Target, an SgcJ/EcaC family oxidoreductase from Pseudomonadota: MSQDPVQVVMQMIKAWDDRDGDKIADLFTEDGVLHSMMIDPIKGRENIRPRMKFLVDNASYMKIEPRNIAVKGNTVFLERTDNFTFKGHSGKVPVVGVLEIRDGKVAEWREYYDRKELLEAMGVGEDF

Starting nanobody: QVQLQESGGGLVQAGGSLRLSCAASGTTSIIFAMGWYRQAPGKERELVAGIFDNGGTKYADSVKSRFTISRDNAKNTVYLQMNSLKPEDTAVYYCAADDLFRSGPAYWGQGTQVTVSS

Predicted starting complex, target first:
């Protein structure tokens, strides 16, 4: 039996809460895609890995708080608040993610959020 | 914005050495990797060396053991020490920086010419 898509997403949330950058990457398929929808996607598990490690290794706090989860087939819709302290800057950022699950892993993760809000919360004052 | 400023290029005899510098300014907190690319006439731009925020490095096979990348975090500056230079190392060298959000380098310097004479 294929693993429940919600359980895959809950494992991913735990990996973020644990600040385990390698586990975060390993929960993507080899060809996995991480895509913040206002910019170009990051394609491939091994391209995702160094970015995730950088993020979580520079965070002194990380807590993903789900608000609503909905499922259609192997697609999971996750509304949540990301709570973090990154390089001394604390934030609480609302995000909606859409995760496509394949073979017990995340094949694509589309992220919808306010770019300015996230960057400001991370201590980045410039637009991009 | 992140601005990258290269220095250290020039003309050198085969077998000689050069050190390139790249200083980053602006909002560098989301830069997780910096490195050097080069482009010779008629060729595609290629990765030469990169260094991650955690100190990990990578090199093109053609420059392994001859080139060394290093970083001074206090100055937000990356260096490329190029030893045992060969005429085929002749190229424009570009500093590049990768941010958390984009695939591939997000920022590029203007480039510095390295010319290795026989």
């Amino acid at each position: 039996m294929s693993q429940d898509p919600v359980q895959v997403v809950m494992q991913m949330i735990k990996a973020w809460d644990d600040r385990d950058g390698d586990k975060i990457a390993d929960l993507f398929t080899e060809d996995g895609v991480l895509h913040s929808m206002m910019i170009d996607p990051i394609k491939g598990r091994e391209n995702i890995r160094p970015r995730m490690k950088f993020l979580v290794d520079n965070a002194s706090y990380m807590k993903i708080e789900p608000r609503n989860i909905a499922v259609k087939g192997n697609t999971v819709f996750l509304e949540r608040t990301d709570n973090f302290t990154f390089k001394g800057h604390s934030g609480k950022v609302p995000v909606v993610g859409v995760l496509e699950i394949r073979d017990g892993k995340v094949a694509e993760w589309r992220e919808y959020y306010d770019r300015k809000e996230l960057l400001e919360a991370m201590g980045v004052g410039e637009d991009f | 914005q992140v601005q990258l400023q290269e220095s250290g290029g020039g003309l050198v005899q085969a077998g000689g050495s050069l050190r390139l510098s790249c200083a980053a300014s602006g909002t560098t907190s989301i830069i997780f990797a910096m490195g050097w690319y080069r482009q010779a006439p008629g060729k595609e731009r290629e990765l030469v060396a990169g260094i991650f925020d955690n100190g990990g490095t990578k090199y093109a096979d053609s420059v392994k053991s001859r080139f060394t990348i290093s970083r001074d975090n206090a100055k937000n500056t990356v260096y490329l020490q190029m030893n045992s230079l060969k005429p085929e190392d002749t190229a424009v060298y570009y500093c590049a920086a990768d941010d958390l959000f984009r695939s591939g380098p997000a920022y590029w310097g203007q480039g510095t010419q390295v010319t290795v004479s026989s």

The target site spans a helix carrying Pro50, Arg51, Phe54 and Leu55, a helical patch with Arg115, Leu118, Leu119 and Met122, and loops holding Ile39 to Ile42, Lys87 and Val124. The starting binder sets Phe32 (CDR1), Phe52 and Asp53 (CDR2) and Leu100 (CDR3) against the first helix, and Phe101 against the patch. Numbering runs sequentially along each chain, without an antibody scheme. All structures here, and all calls on whether binding rises, falls or holds, come from computation rather than measurement.

The first design changes binder Ser29 to Asp, Ala33 to Leu and Gly104 to Arg, and is predicted to bind more weakly than the start. Position 29 keeps its backbone hydrogen bond to target Lys87, position 33 still has no steady partner, and position 104 still only grazes target Arg51. Binder Ser103 even gains a hydrogen bond to the backbone of target Pro41, so the contacts do not explain the decline. The start remains the current lead.

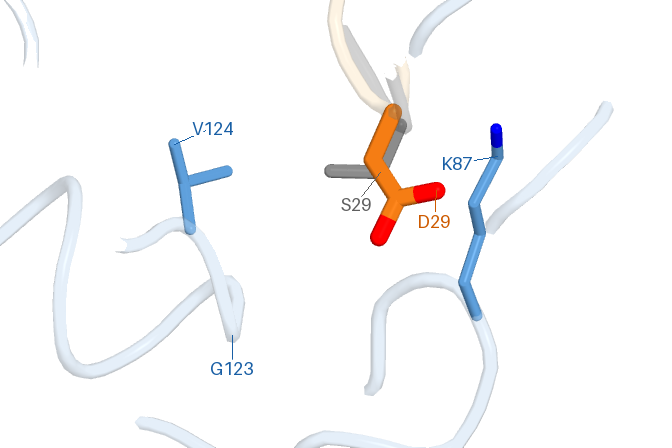
Ser29 to Asp near target Lys87, Gly123 and Val124, with the old side chain gray, the new one orange and target residues blue. Throughout, dashed lines are the polar contacts of just the one model drawn; the discussion ignores those that don't recur across predictions.

Replacing Phe32 with Asp, Asp99 with Glu and Gly104 with Glu is expected to enhance affinity. The pose shifts, and the longer Glu99 trades a backbone hydrogen bond to target Arg51 for a salt bridge with Arg115. Binder Asp98 now pairs with Arg51, and Glu104 makes a backbone hydrogen bond to target Asp40. Asp32 retains only Phe54 of the ring's target partners. Acids meeting the target's arginines may outweigh that lost packing, though no replacement is isolated. This becomes the current lead.

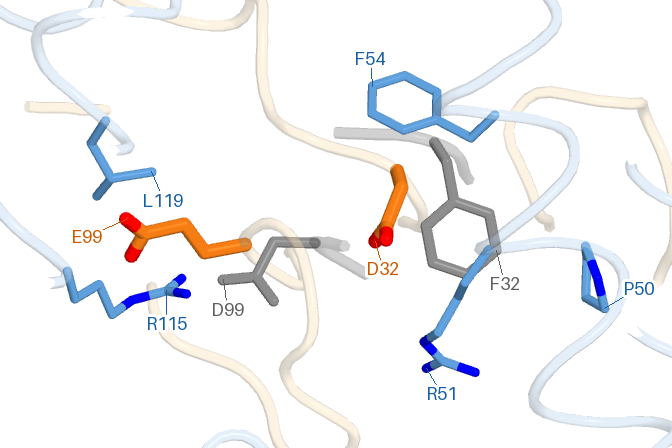
Phe32 to Asp and Asp99 to Glu, with target Pro50, Arg51, Phe54 and Arg115.

Reverting Asp32 to Phe, alone, comes out far behind in the prediction. The ring again covers target Pro50, Arg51 and Phe54, but the binder moves, losing the salt bridge from its Asp98 to Arg51 and the backbone hydrogen bond from its Leu100 to target Arg115. In this setting the ring seems to compete with the polar contacts of CDR3, and Asp32 stays.

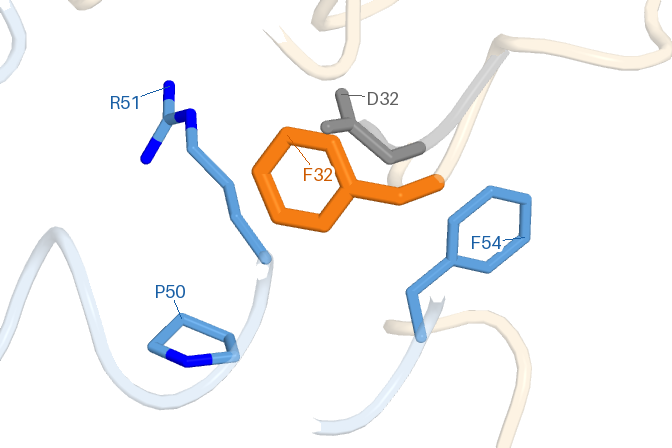
Asp32 to Phe beside target Pro50, Arg51 and Phe54.

Phe52 to Leu, Glu99 to Asp and Glu104 to Pro are together predicted to be very harmful. No reliable pose emerges, so only the old contacts can guide the reading. Leucine may cover target Pro50 less well than the ring does, aspartate may fall short of Arg115, and proline could distort the backbone that bonds to target Asp40.

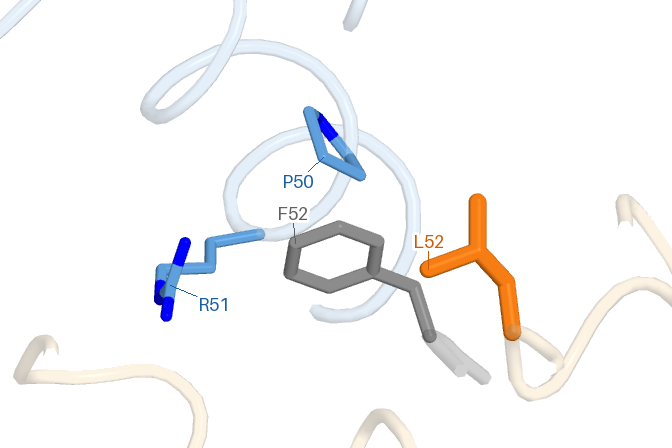
Phe52 to Leu near target Pro50 and Arg51.

With Asp32 to Asn, Phe52 to Leu and Leu100 to Ile, the nanobody is predicted to bind much more weakly, and its placement is uncertain. In the current lead, Leu100 lies against target Phe54, Leu55 and Met122 and makes a backbone hydrogen bond to Arg115. Isoleucine branches closer to the backbone and might fit poorly there, but the lost charge at 32 or ring at 52 could matter as much.

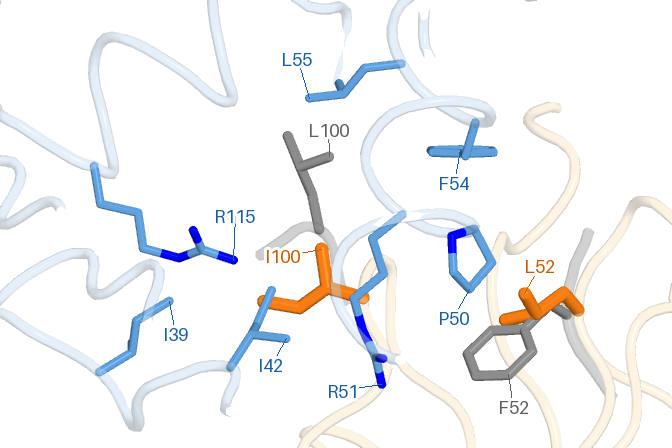
Leu100 to Ile and Phe52 to Leu, overlaid on the earlier pose, with target Pro50, Arg51, Phe54 and Leu55.

Changing Thr27 to Val, Asp53 to Trp and Ser103 to Ala is expected to reduce affinity sharply. The complex cannot be modelled with confidence. Beforehand, Thr27 only brushes target Val124 and Gly125, Asp53 rests on target Phe54, and Ser103 hydrogen bonds to target Asp40 and the Pro41 backbone. Losing the serine hydroxyl is a plausible cost, though it cannot be separated from the other replacements.

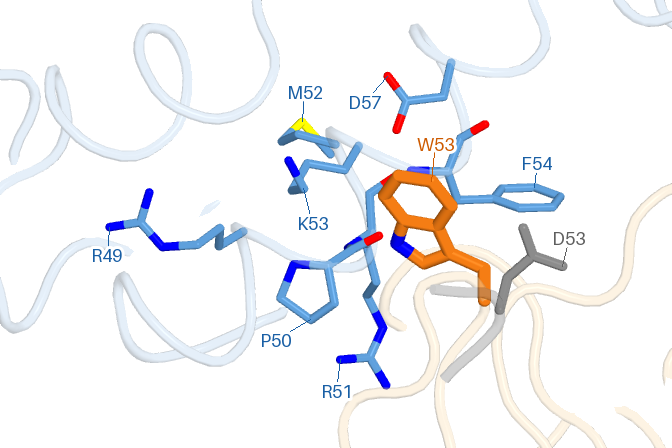
Asp53 to Trp, overlaid on the earlier pose, with target Pro50, Lys53, Phe54 and Asp57.

A design with Asp98 to Gly, Glu99 to Asp and Ser103 to Asn falls far behind in the prediction, without a trustworthy pose. Glycine removes the acid that pairs with target Arg51, aspartate shortens the reach to Arg115, and asparagine puts a bulkier group beside the target's Asp40 loop. Disturbing these polar contacts at once may unseat CDR3.

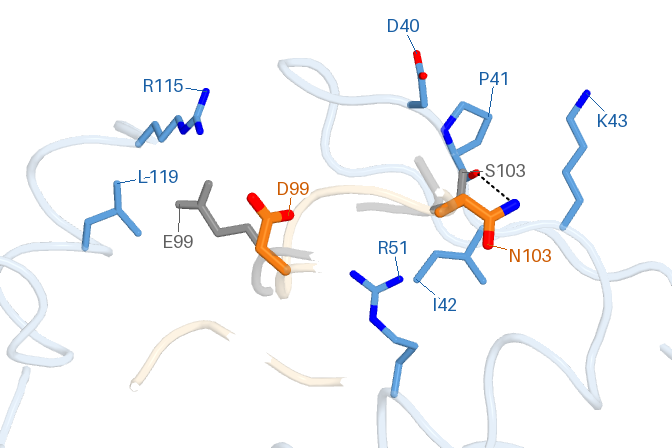
Ser103 to Asn and Glu99 to Asp, with target Asp40, Pro41, Arg51 and Arg115.

Ser29 to Tyr, Asp32 to Glu and Phe101 to Ser are expected to lower affinity greatly. Phe101 of the current lead nestles among target Leu34, Met52, Leu55 and Leu118, a hydrophobic space that a small polar serine is unlikely to fill. The larger side chains at 29 and 32 may also contribute, and there is no dependable structure to check.

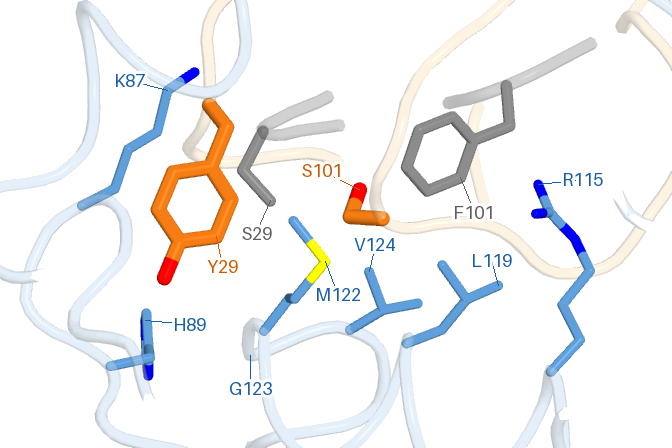
Phe101 to Ser and Ser29 to Tyr, overlaid on the earlier pose, with target Lys87, Leu119, Met122 and Val124.

The combination of Ile31 to Met, Asp32 to Ser and Arg102 to Asp is predicted to be strongly harmful, and leaves the binding mode unresolved. Binder Arg102 lies against target Ile39 and forms a salt bridge with Asp40, though it also sits near the like-charged Arg115. Aspartate would put acid against acid at Asp40, which may cost more than it relieves.

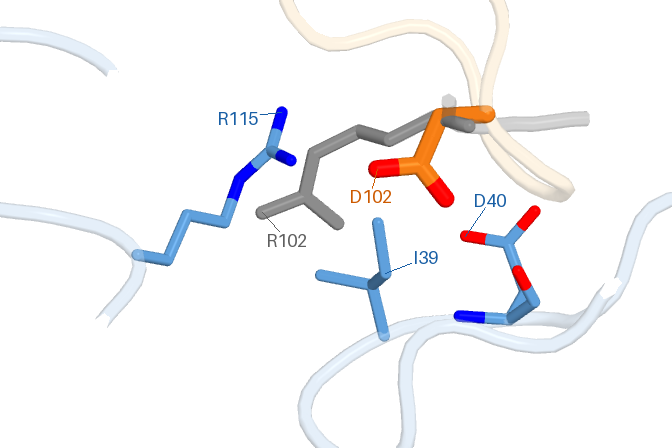
Arg102 to Asp, overlaid on the earlier pose, with target Ile39, Asp40 and Arg115.

With Ile30 to Thr, Asp32 to Phe and Ser103 to Pro, the design is predicted to bind more tightly. Pro103 exchanges the serine's hydrogen bonds for packing against target Asp40 and Ile42, and Phe32 again spans target Pro50, Arg51 and Phe54. Thr30 gives up close contact with target Met122 and Val124, while binder Thr27 settles onto Val124. The salt bridges of binder Asp98 and Glu99 disappear, and Leu100 leaves target Phe54 for Arg51, adding a backbone hydrogen bond. Since Phe32 alone fared badly, its value appears to depend on its companions; perhaps proline holds CDR3 in a compatible shape. All three replacements enter the current lead.

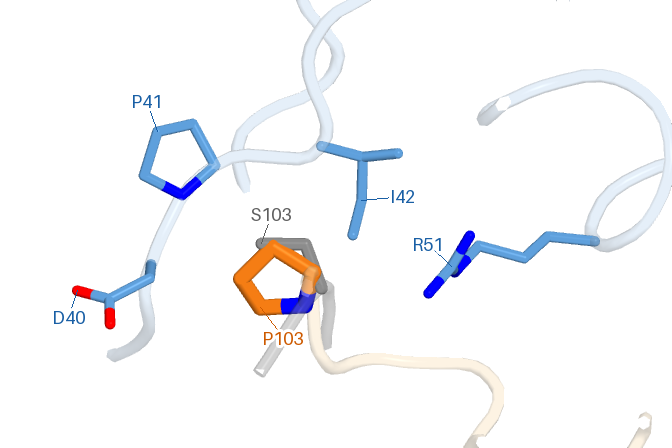
Ser103 to Pro among target Asp40, Pro41, Ile42 and Arg51.

Asp53 to Thr, Leu100 to Gln and Arg102 to Gln put the next design far behind in the prediction. No convincing pose is found. Glutamine brings a polar amide to where Leu100 meets target Arg51 and Leu55, a likely mismatch. The contacts of Asp53 with target Phe54 and of Arg102 with target Phe128 may suffer too.

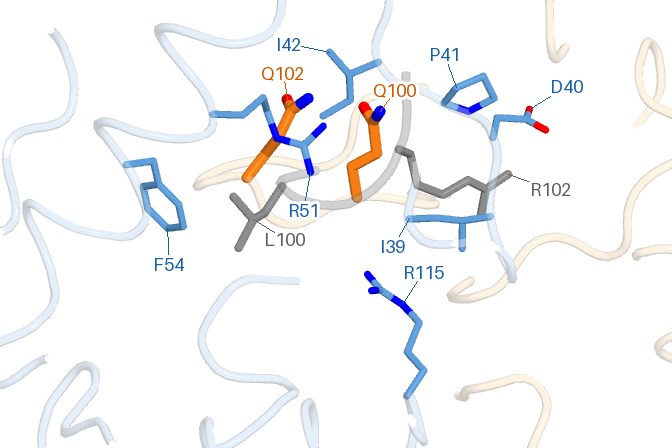
Leu100 to Gln and Arg102 to Gln, with target Ile39, Asp40, Arg51, Phe54 and Arg115.

Changing Ile31 to Tyr, Phe32 to Ile and Glu99 to Val is expected to reduce affinity substantially. Tyr31 still only skims target Phe54, and Val99 gains packing on target Phe128, but Ile32 does not reach target Pro50. As the pose shifts, Leu100 loses its backbone hydrogen bond to target Arg51 and Phe101 loses target Leu119. The broad ring at 32 may help keep this arrangement seated.

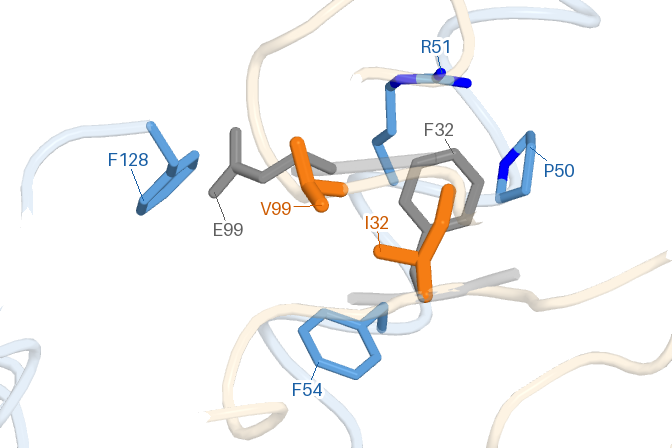
Phe32 to Ile and Glu99 to Val, with target Pro50, Arg51, Phe54 and Phe128.

For Ser29 to Asp, Thr30 to Ser and Asp53 to Ser, much weaker binding is predicted. Asp29 keeps the backbone hydrogen bond to target Lys87, Ser53 stays on target Phe54, and Ser30 takes over from Thr27 against target Val124. Binder Leu100 also regains Phe54. These modest changes do not account for so large a drop.

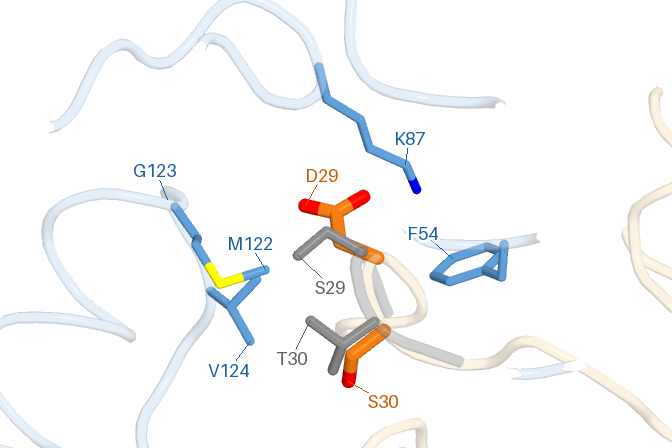
Ser29 to Asp and Thr30 to Ser, with target Phe54, Lys87 and Val124.

Ile31 to Pro, on its own, is predicted to be severely harmful, and the binder can no longer be placed reliably. Ile31 has only a glancing contact with target Phe54, so the cause probably lies in the backbone. Proline restricts its angles and removes an amide hydrogen, which could misshape CDR1 beside Phe32.

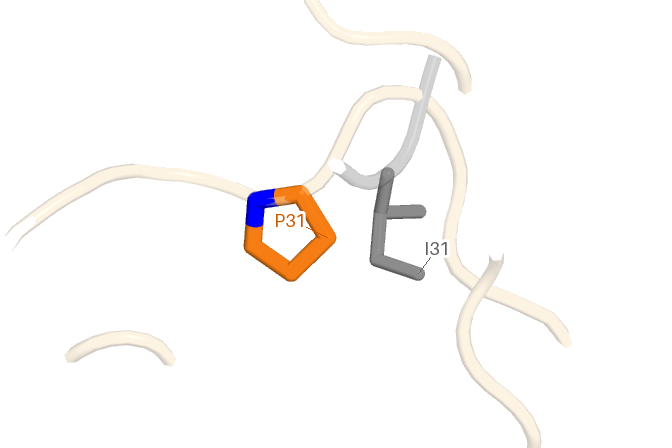
Ile31 to Pro, with no target residue near enough to be drawn.

Asp53 to Trp, this time alone, comes out ahead in the prediction. Where aspartate meets only target Phe54, the indole lies along Pro50, Lys53, Phe54 and Asp57, on successive turns of the target helix. Wider coverage likely explains the gain, perhaps aided by removing an acid near Asp57. Its earlier poor showing may therefore reflect the accompanying replacements or the different background. Trp53 is kept.

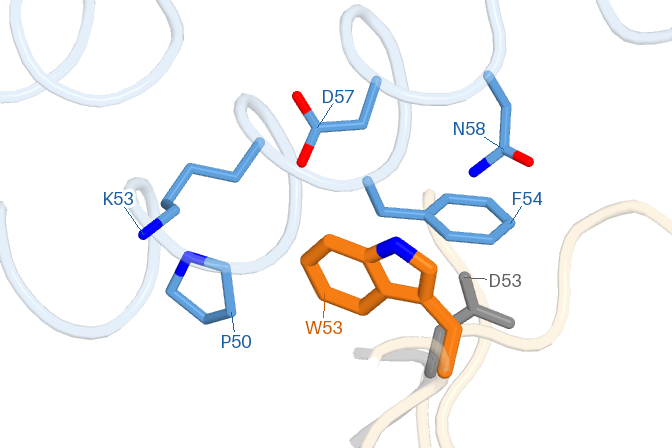
Binder Asp53 to Trp, with target Pro50, Lys53, Phe54 and Asp57.

This design is the best overall, with a confidently modelled interface, and is predicted to bind far more tightly than the start. It carries Ile30 to Thr, Asp53 to Trp, Asp99 to Glu, Ser103 to Pro and Gly104 to Glu, with Phe32 restored.

Final nanobody: QVQLQESGGGLVQAGGSLRLSCAASGTTSTIFAMGWYRQAPGKERELVAGIFWNGGTKYADSVKSRFTISRDNAKNTVYLQMNSLKPEDTAVYYCAADELFRPEPAYWGQGTQVTVSS

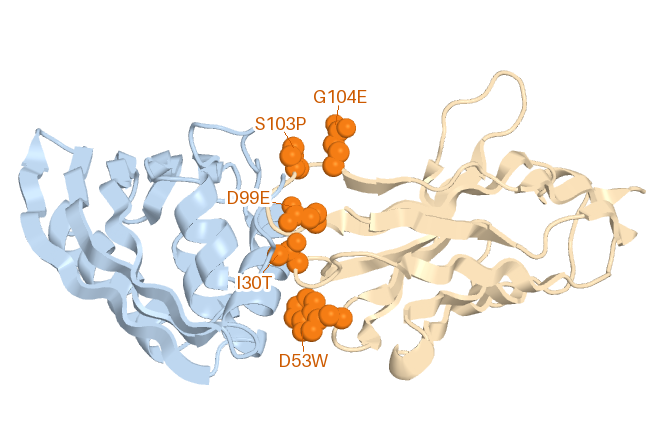
The whole final complex, target pale blue and binder pale orange, with side chains that differ from the start as orange spheres.

The predictions favor aromatic side chains at binder positions 32, 52 and 53, covering the target helix from Pro50 to Asp57. Trp53 has the most direct support, while Phe32 depends on context and is favored alongside Thr30 and Pro103. In CDR3, they favor leucine at 100 against target Arg51 and Leu55, a large hydrophobic ring at 101 among target Ile39, Leu118, Leu119 and Met122, and proline at 103 against target Asp40 and Ile42. Backbone hydrogen bonds link binder positions 100 and 102 to target Arg51, and position 29 to Lys87. Salt bridges to the target's arginines feature in an intermediate lead but appear dispensable. The clearest thing to avoid is proline at binder position 31. Polar residues at 100 or 101, leucine at 52 and aspartate at 29 or 102 also look unfavorable, though each is seen only with other replacements.